The surface this binder covers is a mostly helical, largely nonpolar patch with a few polar residues, on an ArsR/SmtB family transcription factor from Limosilactobacillus ingluviei.

Target sequence: MFAIKQSIDVIYKALGDNNRLKIIELLVAGERCVCELQPVVDCAPSTLSHHLKILEQVGVISSQKRGKWRYYHLCPTFVTEFLQANLALFLPKSEQANDGRGKPHGCTTKLSCC

The starting design, a 71-residue minibinder and the first running best: GPSIIEKAIKSFEIHARLQGLDPEEQVKRLRKAKTLEELIEKLQYIYKNEKDYSKPTKLFILFLIALLKNQ

A model of the two together, with the target as the first chain:
Amino acid sequence: MFAIKQSIDVIYKALGDNNRLKIIELLVAGERCVCELQPVVDCAPSTLSHHLKILEQVGVISSQKRGKWRYYHLCPTFVTEFLQANLALFLPKSEQANDGRGKPHGCTTKLSCC
Amino acid sequence: GPSIIEKAIKSFEIHARLQGLDPEEQVKRLRKAKTLEELIEKLQYIYKNEKDYSKPTKLFILFLIALLKNQ
Repeated sequence: MFAIKQSIDVIYKALGDNNRLKIIELLVAGERCVCELQPVVDCAPSTLSHHLKILEQVGVISSQKRGKWRYYHLCPTFVTEFLQANLALFLPKSEQANDGRGKPHGCTTKLSCC
Repeated sequence: GPSIIEKAIKSFEIHARLQGLDPEEQVKRLRKAKTLEELIEKLQYIYKNEKDYSKPTKLFILFLIALLKNQ
């Protein structure tokens, strides 16, 4: 679910907005509902909803309902994939793709990356 | 293999080089961290106080902090 769905350029554009960056900063500290985000993110409620929708569509955040409230969190797999994508050009292939145990899993796209 | 602290510092060193920053200048203070909590504090400090970081670098630091907090 949390694989990077977009090119890196699209991701940086989605994260280049100051309000969306503020949302991400808040979610680094833990999951939040809209009631916890709204007082800190300086924008109208409908604008906040729009920002959350953009971040969720790109795969940076996800949400779940708990009772009557919807909580948002950073997607851990997105975080690791983002960092790995930024480093992949310089990491030795034997640690990631060239591990013999991972080559048969190359036919199973996501497992081969492990 | 390398500890999570060593991996995190190496990853930022590589990122700094890709971004045209002096990688040794960027990581020398991070190498003084003895615990994961110290490293997180140092990363938070540079995130907050370094005015010249590009948005890609700020995002890299922010997501590195997020990764480390989930360890």

All structures and binding changes here come from computer prediction, with nothing measured in a lab. Every swap is in the binder.

Does a mutant with L to A at position 18, where the first helix leans on target F90, retain less affinity than the running best? No, it is predicted to hold more, and becomes the running best. A18 has no lasting contact with the target, so the leucine's contact seems dispensable, though that does not explain the gain.

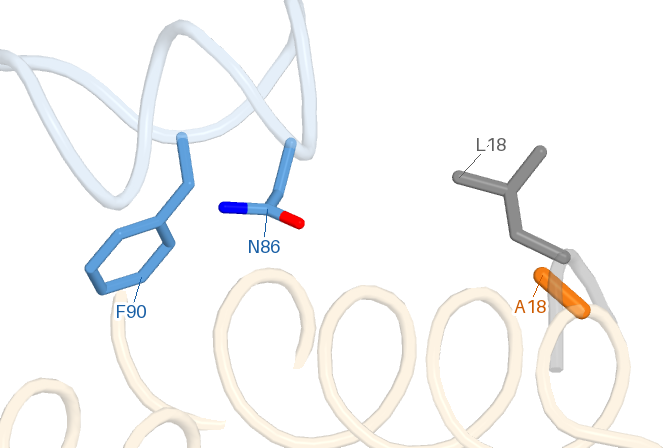
L to A at position 18 near target N86 and F90, with the old side chain gray, the new one orange and target residues blue. Only one of the repeated predictions is pictured each time, with dashes for its possible hydrogen bonds; only those that persist from model to model count as bonds in the text.

Would Y to D at position 47, L to E at 64 and I to V at 65 hurt how the binder sticks? Y47, in the third helix, hydrogen-bonds to target E25; in the fourth, L64 grazes target L83 and I65 meets target V28. Yes, they are predicted to hurt badly, leaving no reliable bound arrangement. Aspartate may repel E25, and glutamate may suit its nonpolar surroundings poorly.

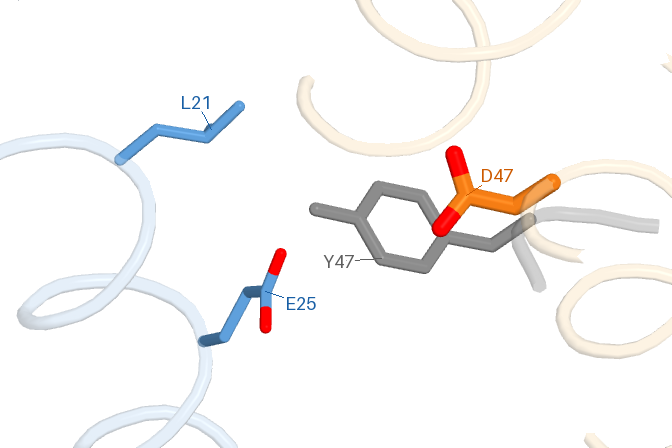
Y to D at position 47, overlaid on the earlier design's pose, near target L21 and E25.

What is the verdict on Y to N at position 47 with F to A at 63? Y47 bonds to target E25, while F63, in the fourth helix, nestles among target L15, I24, V60, F78, V79, F82 and L83. A large hindrance, by prediction. N47 loses steady contact and A63 keeps only F82 and L83. Binder K55 and L64 gain contacts, but probably cannot offset a lost bond and an emptied pocket.

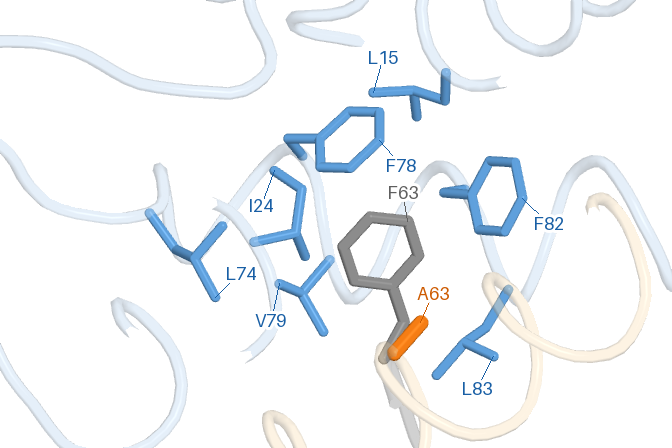
F to A at position 63 among target L15, I24, F78, V79, F82 and L83.

Could Y to K at position 47 and F to L at 63, replacing the partner of target E25 and the ring in the pocket, cost some grip? Yes, the predicted grip loosens greatly, and the binder cannot be placed with confidence. Lysine could in principle pair with E25, and leucine is still nonpolar, so shape may matter beyond charge and greasiness.

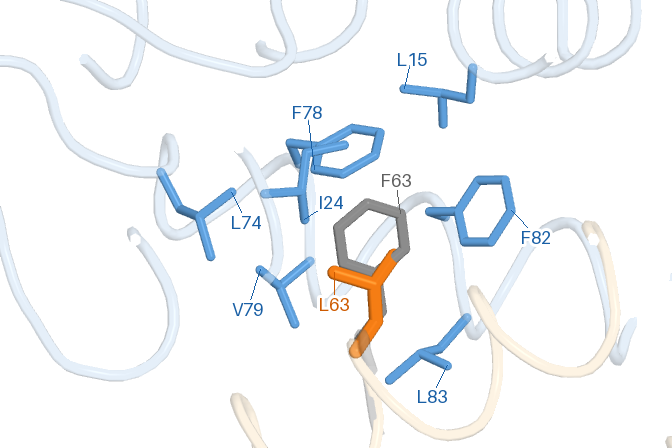
F to L at position 63 among target L15, I24, F78, V79, F82 and L83.

Is L to Y at position 62, where the fourth helix rests against target I24, E25 and V28, a neutral change? No, it is computed to be very detrimental, with no trustworthy complex. This swap comes alone, so the loss belongs to it. Tyrosine is probably too bulky for the space leucine fills.

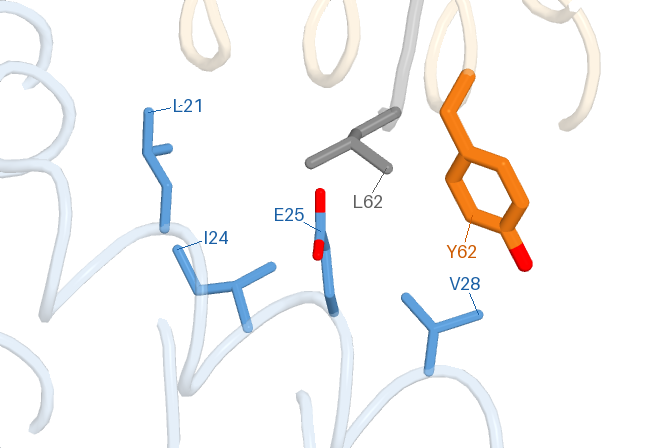
L to Y at position 62 beside target L21, I24, E25 and V28.

Does the binder retain less affinity with K to N at position 7, F to H at 63 and A to I at 66? K7 brushes target L89 and F90, F63 fills the pocket, and A66 touches target V79. Yes, far less is predicted, and its placement becomes uncertain. Polar histidine may be costly to bury, and isoleucine may crowd V79.

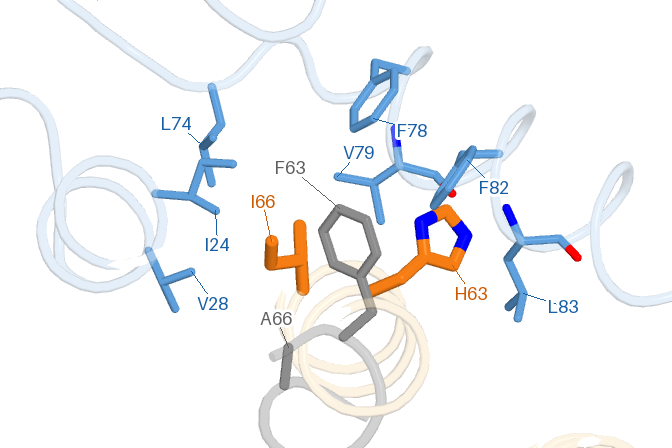
F to H at position 63 and A to I at 66 near target I24, V79, F82 and L83.

Would P to E at position 56 and F to H at 60 hurt binding? In the fourth helix, P56 meets target Y12, and F60 lies on target L83, N86 and L87. No, they should help, the prediction says, and both pass into the running best. E56 keeps Y12, H60 keeps only L83, and binder L64 settles against L83 too. Binder S11 loses target L87, and K55 its bond to target G16. These positions may be exposed enough to welcome polar groups, but the contacts do not account for the gain.

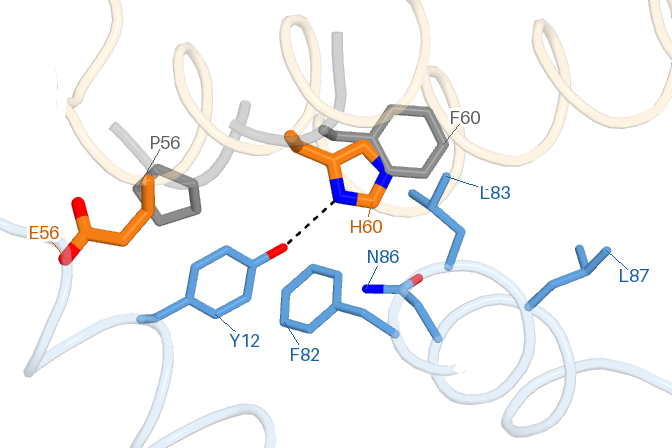
P to E at position 56 and F to H at 60 near target Y12, L83, N86 and L87.

Are I to Y at position 65 and L to K at 67, replacing side chains against target V28 and L83 respectively, a help, a hindrance or neither? A severe predicted hindrance, with no convincing docked structure. Tyrosine may be too large beside V28, and lysine brings charge to a nonpolar contact; either could be responsible.

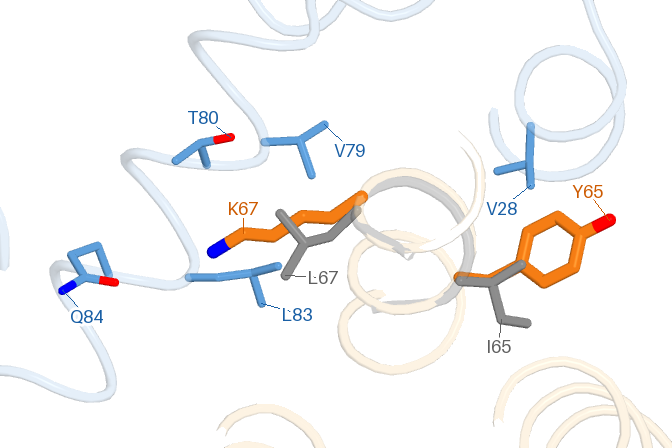
I to Y at position 65 and L to K at 67, overlaid on the earlier pose, near target V28, T80 and L83.

Could I to V at position 14, H to M at 15 and K to I at 58 weaken the grip? I14 touches target L87, H15 skims target Y12, and K58 lies along target L21. Yes, the modelled grip loosens. V14 reaches L87 and F90, M15 only skims Y12 and N86, and I58 loses steady contact. Lysine's long stem may reach L21 where a branched side chain cannot.

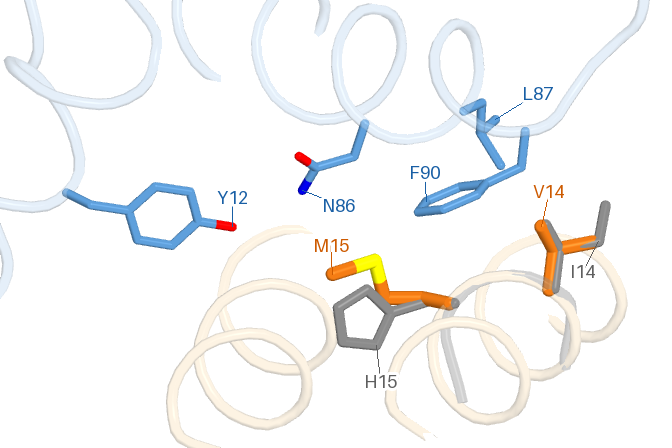
I to V at position 14 and H to M at 15 near target Y12, N86, L87 and F90, with the old binder overlaid on the new pose.

Is the combination of I to V at position 14, K to I at 55 and L to T at 59 neutral? I14 meets target L87, K55 the target's G16, D17 and N18, and L59 its Y12, L15 and L21. No, it is predicted to be beneficial, and all three enter the running best. V14 shifts to target F90, I55 keeps the lysine's partners, T59 keeps only L15, and binder K69 gains target V28. Smaller side chains may let the fourth helix seat better. V14 also appears in the previous mutant, so it alone guarantees nothing.

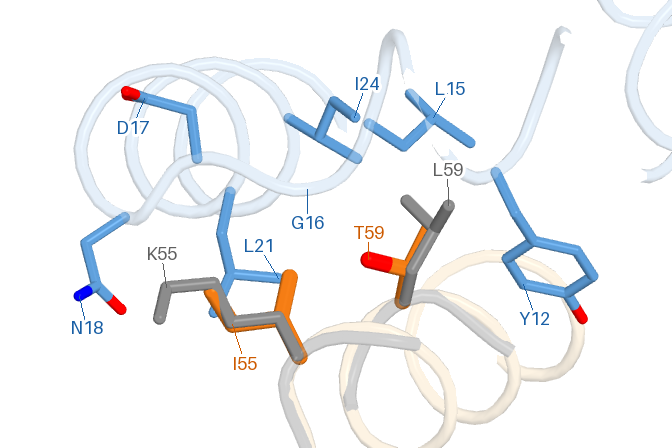
K to I at position 55 and L to T at 59 near target L15, G16, D17, N18 and L21.

Does the binder retain less affinity with H to Y at position 60 and N to A at 70? H60 now contacts target L83 and N86, and N70 grazes target P76. No, predicted affinity is about the same, and the running best stands. Y60 adds target F82, while A70 has no stable partner. Position 60 seems to accept different rings.

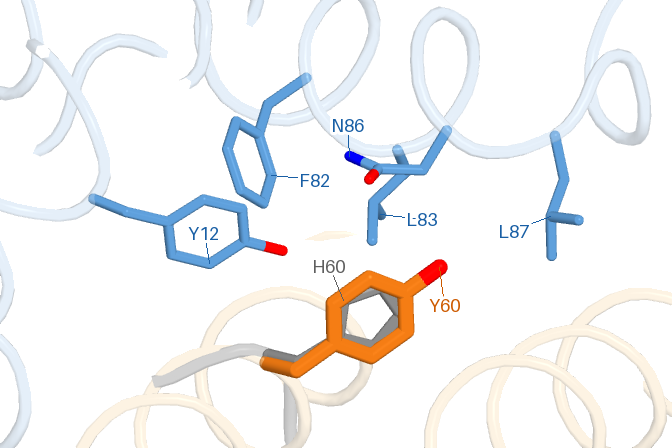
H to Y at position 60 near target F82, L83, N86 and L87.

Would L to I at position 64, I to L at 65 and A to G at 66 hurt? L64 meets target L83, I65 meets target V28, and A66 lightly touches target V28, L74 and V79. Yes, they are expected to hurt. I64 keeps L83, but L65 only brushes V28 and G66 loses V79. Looser contact and glycine's tendency to destabilize helices may both contribute.

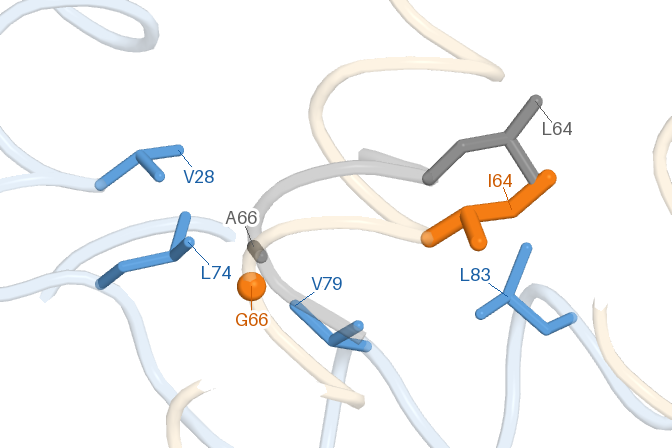
L to I at position 64 and A to G at 66 near target V28, L74, V79 and L83.

What is the verdict on S to W at position 11, which sits against target L87, with F to Y at 63, in the pocket? A major hindrance in the prediction, which yields no dependable binding position. Tyrosine's hydroxyl may lack room or a partner in the pocket, though the much larger tryptophan could also obstruct binding.

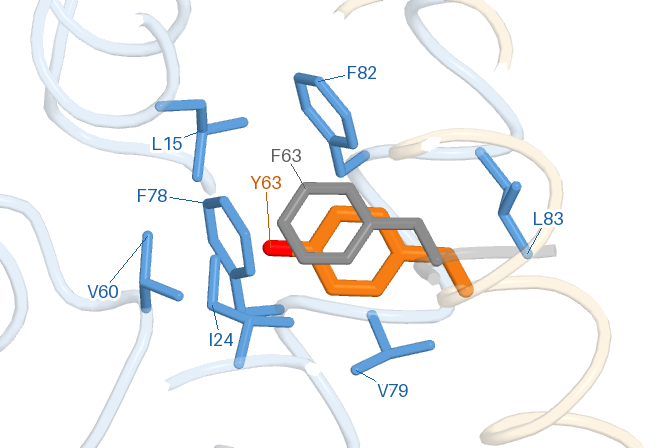
F to Y at position 63 among target L15, I24, V60, F78, V79, F82 and L83.

Could I to R at position 55 and T to L at 59 cost some grip? I55 covers target G16, D17 and N18, and T59 touches target L15. Yes, the computed grip loosens. R55 hydrogen-bonds to N18 and the G16 backbone, L59 adds target Y12 and L21, and A66 gains target V79. However, binder K58 loses L21, L62 loses target I24, and K69 loses target V28. Extra bulk may shift the helix, trading away contacts farther along it.

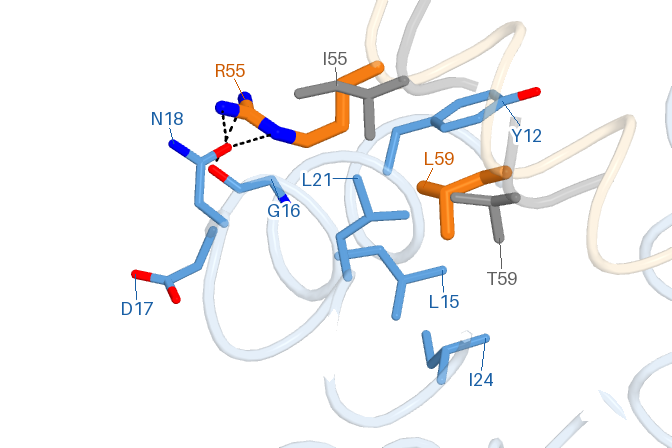
I to R at position 55 and T to L at 59 near target Y12, L15, G16, N18 and L21.

Are Y to I at position 47, E to W at 56 and L to V at 67 neutral, given that the old residues contact target E25, Y12 and L83 respectively? No, they are predicted to be strongly detrimental. W56 adds target L15 and binder I55 gains target L21, but I47 cannot hydrogen-bond to E25, V67 makes only glancing contacts, and binder F63 slips from target V60. Those losses probably outweigh the additions.

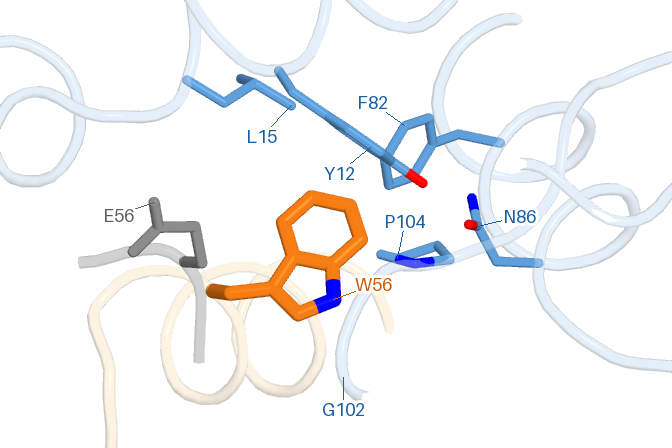
E to W at position 56 near target Y12, L15, F82 and N86.

Does the binder retain less affinity with T to L at position 59, H to S at 60 and L to M at 64? T59 touches target L15, H60 target L83 and N86, and L64 target L83. Yes, much less, as modelled. L59 adds target Y12 and F82, M64 keeps L83, and binder H15 bonds to N86. But S60 only skims F82 and L83, binder I55 trades target D17 and N18 for L21, and K58 loses L21. Losing the ring may matter, and leucine may again displace the helix.

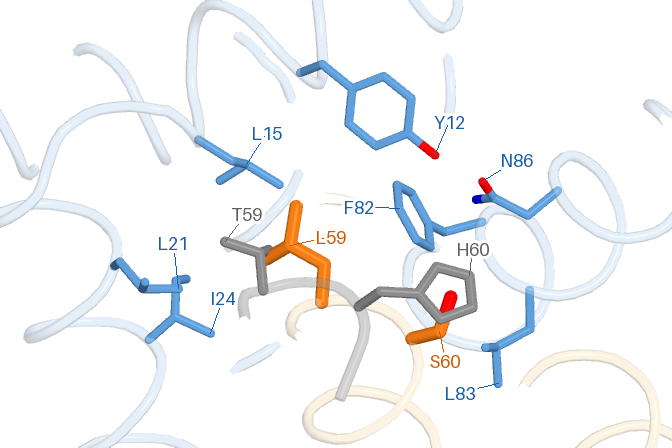
T to L at position 59 and H to S at 60 near target Y12, L15, F82, L83 and N86.

Would S to V at position 11, E to S at 56 and F to H at 63 hurt? S11 meets target L87, E56 meets target Y12, and F63 occupies the pocket. Yes, they are predicted to hurt greatly, and no credible complex emerges. Histidine in a nonpolar pocket is again a likely cause, though it is not tested alone.

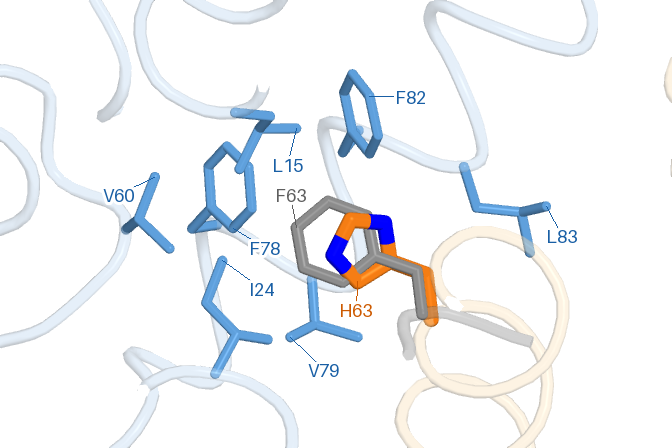
F to H at position 63 among target L15, I24, V60, F78, V79, F82 and L83.

The best design overall carries V14, A18, I55, E56, T59 and H60. It is predicted to bind far better than the start, with a confidently modelled interface.

Its sequence: GPSIIEKAIKSFEVHARAQGLDPEEQVKRLRKAKTLEELIEKLQYIYKNEKDYSIETKTHILFLIALLKNQ

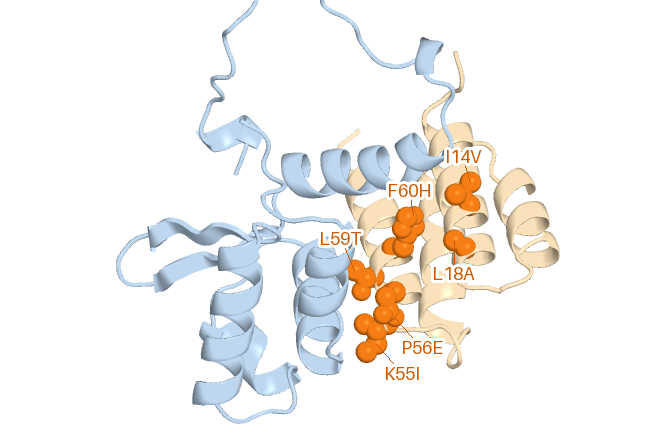
The final complex, with the target pale blue, the binder pale orange and side chains differing from the start as orange spheres.

What does this target want from a binder? The predictions favor phenylalanine at binder position 63, in the pocket around target L15, I24, V79 and F82, and tyrosine at 47, bonded to target E25. Every mutant replacing either fares far worse, although always with other swaps present. They also favor leucine over tyrosine at 62, and nonpolar side chains at 64, 65 and 67 against target L83 and V28.

Toward the edges, the predictions favor alanine at 18, isoleucine at 55 together with threonine at 59, lysine at 58, and a ring at 60, where histidine accompanies glutamate at 56. They argue against charge on the nonpolar contacts, glycine within the binding helix, and bulky side chains that add local contacts while disturbing the fit elsewhere.